The target is an SCP2 domain-containing protein from Betaproteobacteria.

Target sequence: MRTDESTWRQVLAAMPAGDVEVSEALAVAFVGSDDFKAKSGSAWLWWPGGPGRPARRCDWNGFFPADWGMLMVMSEAALETVCAEGDSCMAGLVRRGKIMPFLLQQRDALEAAGILDFIEALELATPKH

Starting minibinder sequence: MLKLIINQATELYLFVKDYAMEYFDKESAKEALKSFKKYMEKFKKAFENGESNDVLQEIFSDAAVSFIDINRKVQAKQ

Predicted structure:
Amino acid sequence: MRTDESTWRQVLAAMPAGDVEVSEALAVAFVGSDDFKAKSGSAWLWWPGGPGRPARRCDWNGFFPADWGMLMVMSEAALETVCAEGDSCMAGLVRRGKIMPFLLQQRDALEAAGILDFIEALELATPKH
Amino acid sequence: MLKLIINQATELYLFVKDYAMEYFDKESAKEALKSFKKYMEKFKKAFENGESNDVLQEIFSDAAVSFIDINRKVQAKQ
């Protein structure tokens, strides 16, 4: 993923997340679609429930660590759009299939991990009932 | 670890189902769910056969890639 780290941190800091730090924070992982298909590359990790809502890049080897709660697979164009326009475009990109979100934990675990507000902000089908 | 991966596969299926029902046309949603169910059967068999965690995660990842590819085809039609 070519995206500048400081830009990602700014975008993620503005994301709708709960104000409460949680003891078992889980990551939202952002992976480019080419890297995802290759099962190798970069992942940008964000912990909305962690202290200071940290974000960092890591090398990705194709496997899902136990502290990943959610996966966002993004086309290169979607990555560029989010970096340029910020978080407000994400729900539209999900609706158009340019970002594919995958839940890696059960809903109650995601709620406990501080991710549910983020899921709801993307207008995902899970809140539909 | 294996308990966690089973939970992940279940949640992935439910999420894929809700997403396809919300955003896909009826025929594409049926195709996507049919394809995803085949991967979940493969996952279940691998789990019952005692395959490693790496094998189970590979099947999970292949299921996700298949869904992404179907979604791209749906978006190209619209």

Every structure and every change in binding described here is a computed prediction, and none has been measured.

The first candidate carries Q8Y+Y19S+N71F, on the binder's first and third helices. The starting design has no reliably modelled position on the target, so the old residues have no assignable partners. The candidate underperforms in silico and is set aside. It cannot be placed reliably either, leaving no contacts to explain the result.

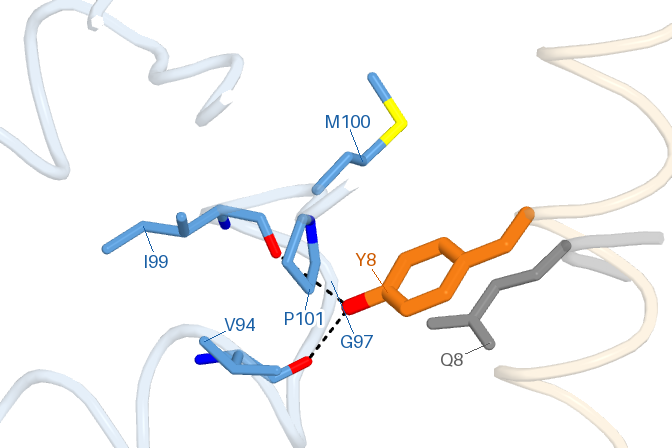
Q8Y is shown with the old binder laid onto the new pose, the old side chain in gray, the new in orange, and target V94, G97, M100 and P101 in blue. Here and below, any dashes link polar atoms that lie close in one sampled model; a bond that most other predictions lack is treated as absent in the text.

I68Y alters the third helix of the starting design, where the isoleucine's partners are likewise unknown. Predicted binding is far stronger, and this becomes the parent sequence, on which further substitutions are made. Y68 lies against target S33, F36, K37, V73 and M100. A broad aromatic ring probably spans this largely nonpolar patch better than a short, branched side chain, giving the binder an anchor.

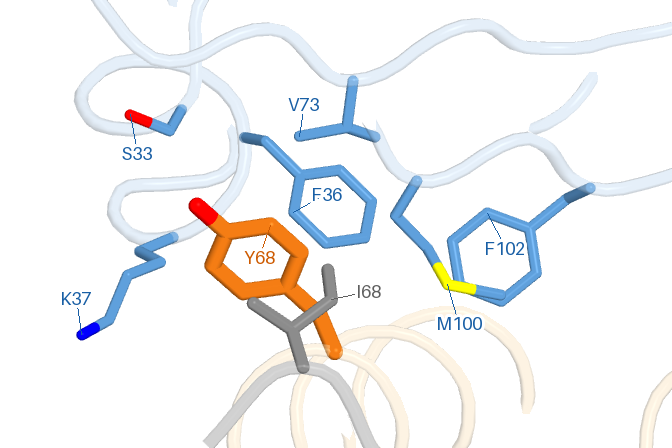
I68Y is shown among target S33, F36, K37, V73, M100 and F102.

The next candidate is E11A+Y23R+S61T. On the first helix, E11 touches target Q105 and Q106, while Y23 meets target R95 and L124 and hydrogen-bonds to the E123 backbone. On the third, S61 hydrogen-bonds to target K39. The combination is predicted to strengthen binding, and all three substitutions join the parent sequence.

A11 stays against target Q105, and R23 keeps the backbone hydrogen bond without the tyrosine's packing. T61 still touches target K39 but now bonds to the G62 backbone. Elsewhere, binder L14 reaches target P127 and binder F67 reaches target F102, while binder F15 and Y68 lose target M100 and S33, respectively. The small, helix-favoring alanine and the threonine's extra methyl may let the helices seat better, although no substitution can be credited alone.

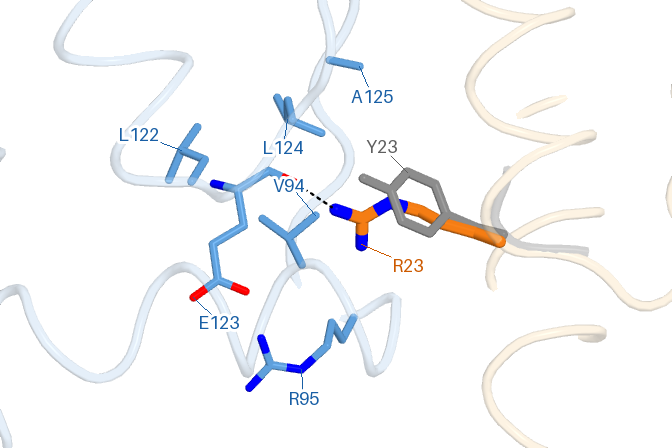
Y23R is shown near target V94, R95, E123 and L124.

V16L+F60P+Q75V involves three interface residues: V16 rests on target F102, F60 on target F64, and Q75 on target R96 and G97. This candidate outperforms the parent sequence in silico and replaces it. Each new residue keeps the same partners, and binder T61 gains contact with target W60 and F64. Proline often distorts a helix, but exchanging the bulky ring for it may bring the neighboring threonine closer to the target. The other two substitutions could also contribute through nonpolar packing.

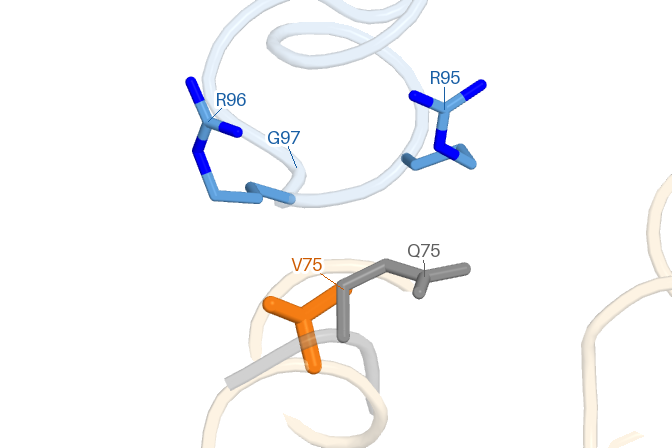
Q75V is shown beside target R95, R96 and G97.

F15I replaces a first-helix ring that sits among target P101, F102, L103 and L124. The candidate is predicted to bind far worse, and F15 stays. Of those partners, isoleucine retains only L103. Binder A11 also loses target Q105 and binder L16 loses target F102, while binder Y19 and R23 find new backbone hydrogen bonds. The flat, longer phenylalanine appears to fill a space that a β-branched residue cannot, so hydrophobicity alone seems insufficient.

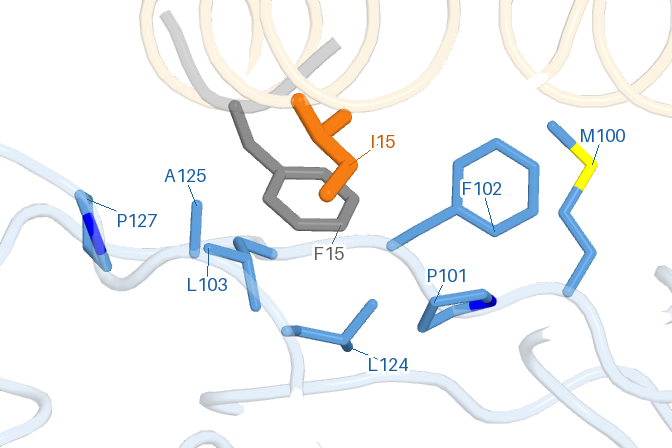
F15I is shown among target P101, F102, L103 and L124.

One helical turn along, Y19F removes the hydroxyl from a ring touching target V94, M100, P101 and L124. Predicted binding is about the same, and the parent sequence is kept. Phenylalanine has the same partners, which suggests that the ring does the work on this nonpolar surface and the hydroxyl is dispensable.

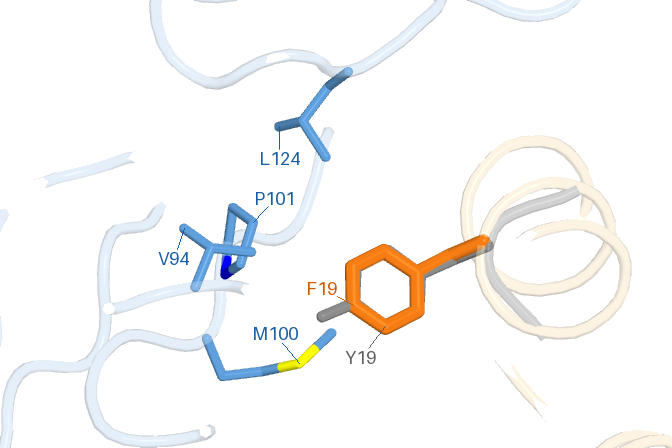
Y19F is shown against target V94, M100, P101 and L124.

In I6V+N7K+R72Q, the original I6 has no stable contact with the target, N7 hydrogen-bonds to target Q105 and Q106, and R72 lies near the similarly charged target K37. The candidate performs on a par with the parent sequence in silico and is not adopted. Neither V6 nor K7 engages the target steadily, and Q72 only grazes target G97. Relief of charge repulsion may offset the lost hydrogen bonds, or both effects may be small.

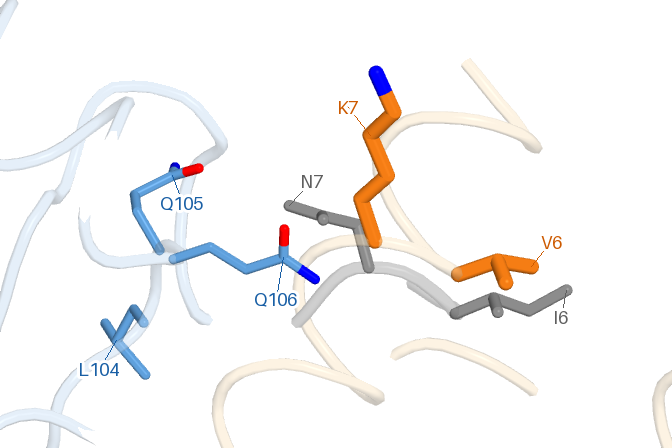
N7K and I6V are shown with target L104, Q105 and Q106.

V65I enlarges a third-helix residue that leans on target F36. There is little predicted change in binding, so valine remains. Isoleucine keeps that contact and extends to target K37 and K39. Touching these flexible lysines probably buries too little additional nonpolar surface to matter.

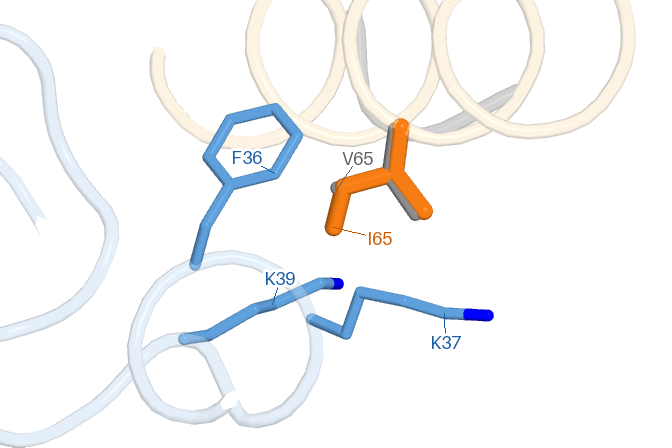
V65I is shown beside target F36, K37 and K39.

N53Y falls near the start of the third helix, where the asparagine has no lasting target partner. Predicted binding is essentially unchanged, and the parent sequence stands. The tyrosine finds no partner either, which likely explains its neutrality. Farther away, binder R23 switches backbone partners, Y68 regains target S33, and F15 and Y19 leave target L124, with no evident net effect.

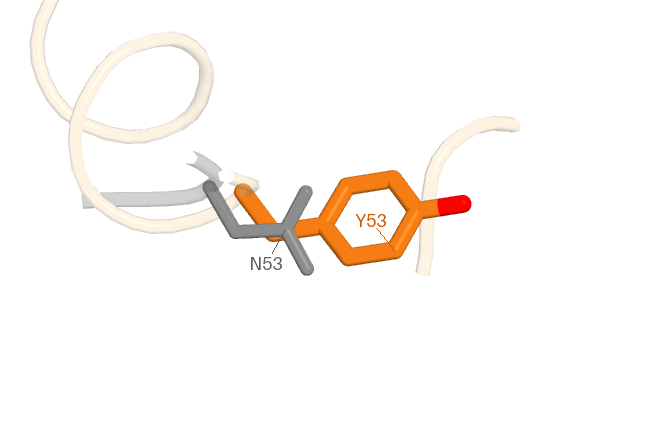
N53Y is shown with no target residue close enough to be drawn.

I6V+M21L+E58K combines two first-helix positions lacking steady target contact with E58, which forms a salt bridge to target K39 and rests on target F63. The candidate is predicted to bind about as well as the parent sequence and is not retained. V6 and L21 remain unengaged, K58 keeps the contact with F63 but loses the bridge, and binder F15 leaves target L124. Tolerance of a charge reversal suggests that this ion pair contributes little, as is common where water competes for the charges.

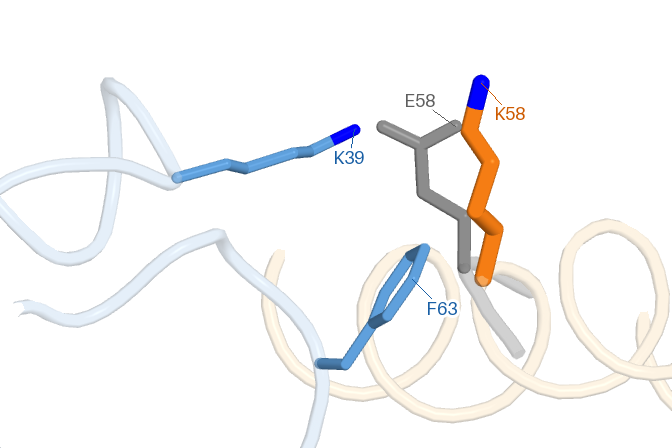
E58K is shown with target K39 and F63.

L14V shortens a first-helix side chain that touches target P127. In silico the substitution is roughly neutral, and leucine is kept. Valine makes no persistent target contact, and binder F15 again parts from target L124. Both lost contacts therefore seem peripheral.

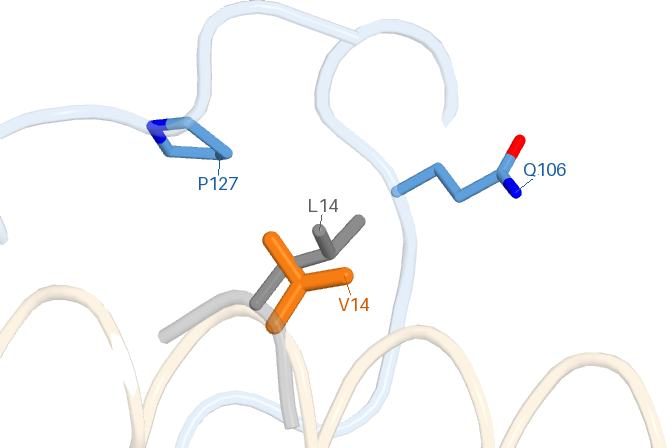
L14V is shown near target Q106 and P127.

E41K+D54E+V65I alters E41, on the second helix and without a regular target partner, along with D54 against target F63 and V65 against target F36. Predicted binding hardly moves, and the parent sequence is unchanged. K41 stays unengaged, E54 still meets target F63, and I65 again adds target K37 and K39. Both interface substitutions are conservative, which probably accounts for the tolerance.

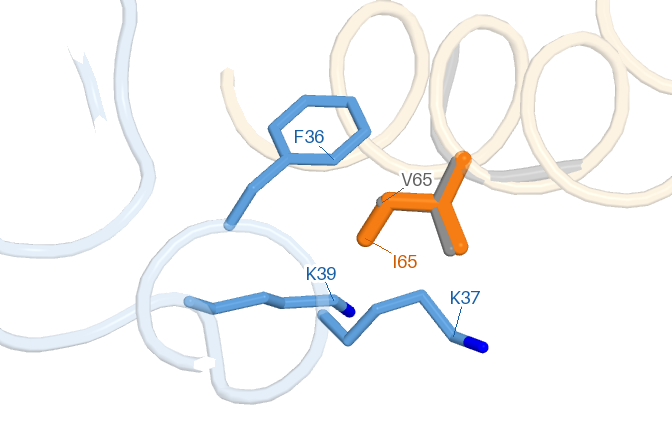
V65I is shown with target F36, K37 and K39.

F15Y+Y19F+D54L changes the ring lying on target P101, F102, L103 and L124, the ring on target V94, M100, P101 and L124, and the aspartate beside target F63. The combination is predicted to weaken binding greatly and is discarded. The binder can no longer be positioned with confidence, so its new contacts are unknown. Since Y19F alone is neutral, suspicion falls on the other two substitutions. A hydroxyl at position 15 could be crowded or buried without a partner, but an effect of D54L cannot be excluded.

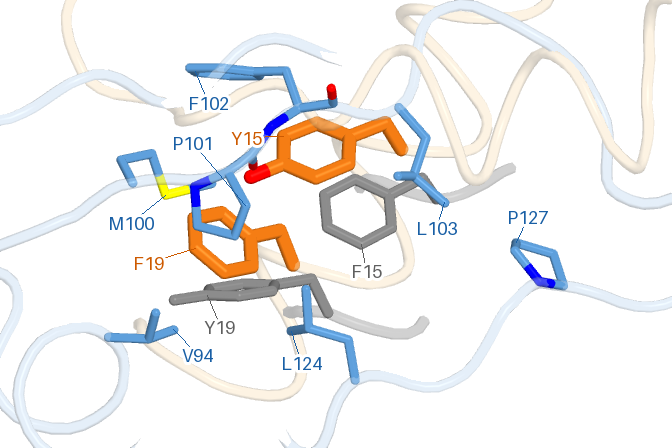
F15Y and Y19F are shown near target V94, M100, P101, F102, L103 and L124, with the variant laid onto the earlier design's pose.

Near the end of the third helix, V75L lengthens a residue adjoining target R96 and G97. The candidate roughly matches the parent sequence in silico, and valine stays. Leucine meets the same residues, while binder Y68 gains target S33 and binder A64 loses target F36. This edge of the site apparently offers little for a larger side chain to fill.

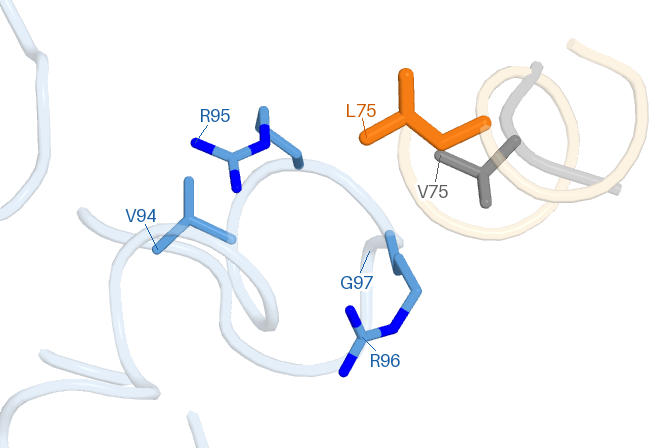
V75L is shown beside target V94, R95, R96 and G97.

L14F puts a ring in place of the leucine that contacts target P127. Predicted binding is much the same, and the substitution is not carried forward. Phenylalanine lies against target H129 instead, and binder F15 loses target L124. With both a smaller and a larger residue tolerated, position 14 seems to need no precise fit.

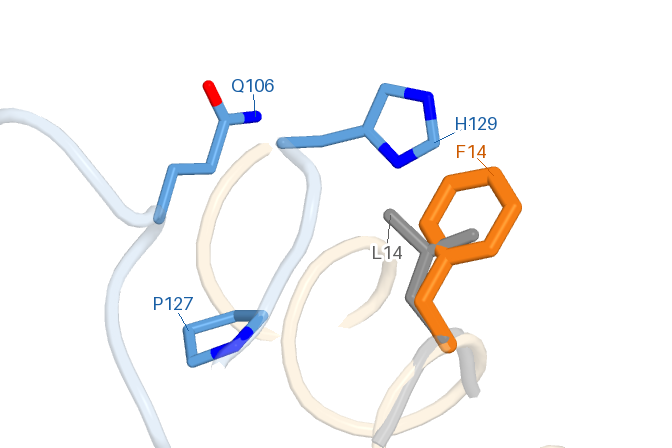
L14F is shown with target Q106, P127 and H129.

Y19F+D54E+P60A revisits Y19 on its nonpolar patch around target M100, D54 on target F63 and P60 on target F64. No clear change in binding is predicted, so the parent sequence remains. F19 and E54 keep their partners, but A60 only brushes target F64. Binder T61 loses its packing against target W60 and G62, binder A64 leaves target F36, and binder Q8 gains target L104. Proline itself thus appears unnecessary at position 60, at least in this combination.

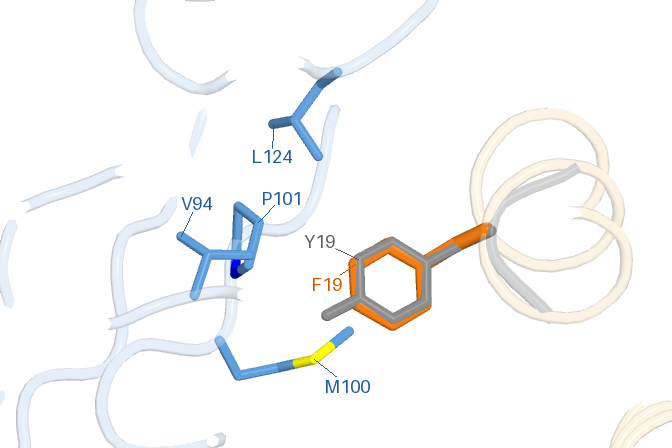
Y19F is shown among target V94, M100, P101 and L124.

In L14R+D62Y+F67Q, the original L14 touches target P127, D62 forms a salt bridge with target K39, and F67 lies on target M100 and F102. Predicted binding is far weaker, and the candidate is dropped. The binder shifts on the target, leaving R14 and Y62 without steady partners and Q67 against target F64. The first helix also loses its contacts with target E123 and L124. Replacing a ring on a hydrophobic patch with a polar amide is a plausible cause, though the lost salt bridge and the new arginine may share responsibility.

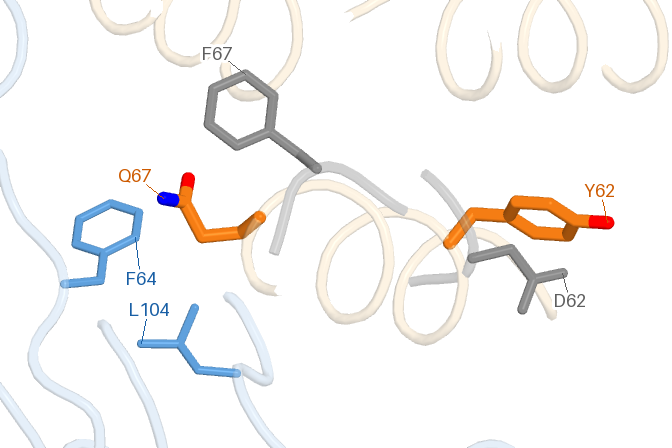
F67Q and D62Y are shown with target F64 and L104, the old binder being laid onto the new pose.

A11E+L14M+A64I changes A11, against target L104 and Q105, L14, against target P127, and A64, against target F36 and F102. The candidate underperforms by a wide margin in silico and is not kept. No dependable arrangement of the complex emerges. Position 14 tolerates other nonpolar residues, and glutamate at 11 is compatible with a defined interface in the I68Y candidate. Crowding of the target's aromatic rings by I64 is therefore a reasonable suspect, perhaps compounded by the return of the glutamate.

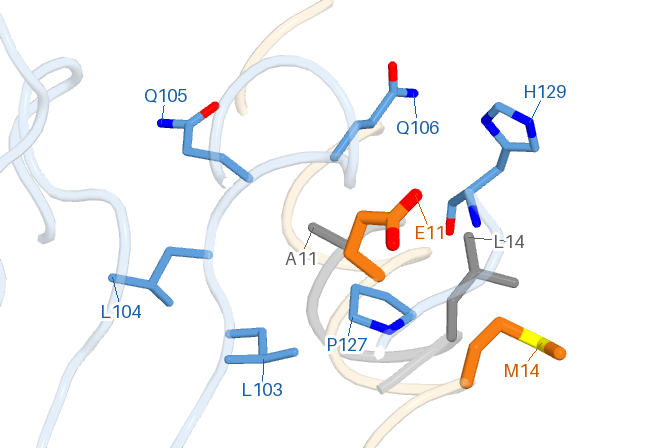
A11E and L14M are shown near target L104, Q105, Q106 and P127.

A11G+E58Y+D69M replaces the alanine beside target L104 and Q105 and two acidic residues: E58, which pairs with target K39 and touches target F63, and D69, which pairs with target K37. This candidate is predicted to bind much worse, and the parent sequence is retained. Its placement is too uncertain for contacts to be assigned. Glycine may loosen the first helix and remove a packing methyl, while the third helix gives up charges that complement the target's lysines. The earlier tolerance of E58K argues against the bridge at 58 being decisive, but a tyrosine there could be too bulky, and the causes cannot be separated.

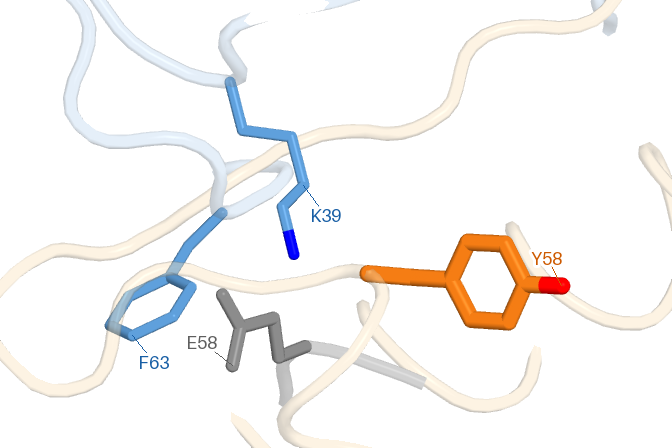
E58Y is shown beside target K39 and F63, with the variant laid onto the earlier design's pose.

The best design overall is the fourth candidate, which differs from the start by E11A+V16L+Y23R+F60P+S61T+I68Y+Q75V. It is predicted to bind far better than the starting design, with a confidently modelled interface.

Final sequence: MLKLIINQATALYLFLKDYAMERFDKESAKEALKSFKKYMEKFKKAFENGESNDVLQEIPTDAAVSFYDINRKVVAKQ

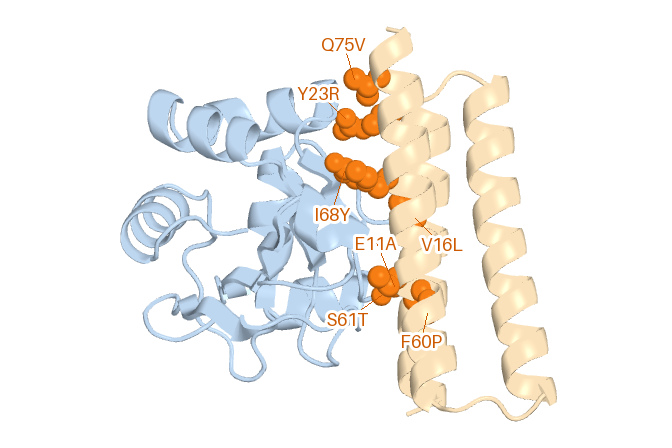
The whole final complex is shown with the target in pale blue, the binder in pale orange, and the side chains that differ from the start as orange spheres.

The predictions favor a binder whose first and third helices lay aromatic side chains on the target's nonpolar surface around F36 and the strand from M100 to L103. The clearest evidence, from single substitutions, supports tyrosine at binder position 68 and phenylalanine at 15, with isoleucine predicted to be far poorer at both. Position 19 accepts either ring. Combined substitutions suggest, less firmly, keeping phenylalanine at 67, alanine at the close approaches of 11 and 64, threonine at 61, and acidic residues at 62 and 69 opposite target K39 and K37. Binder L16, R23, P60 and V75 belong to favorable combinations, but their individual worth is unresolved.

Binder positions 14, 65 and 75 tolerate other nonpolar residues without predicted gain, and the substitutions away from the interface offer no evident benefit. The changes to avoid, according to the predictions, are removing the central rings and probably also making positions 15 or 67 more polar, enlarging position 64, or replacing the alanine at 11 with glycine or glutamate.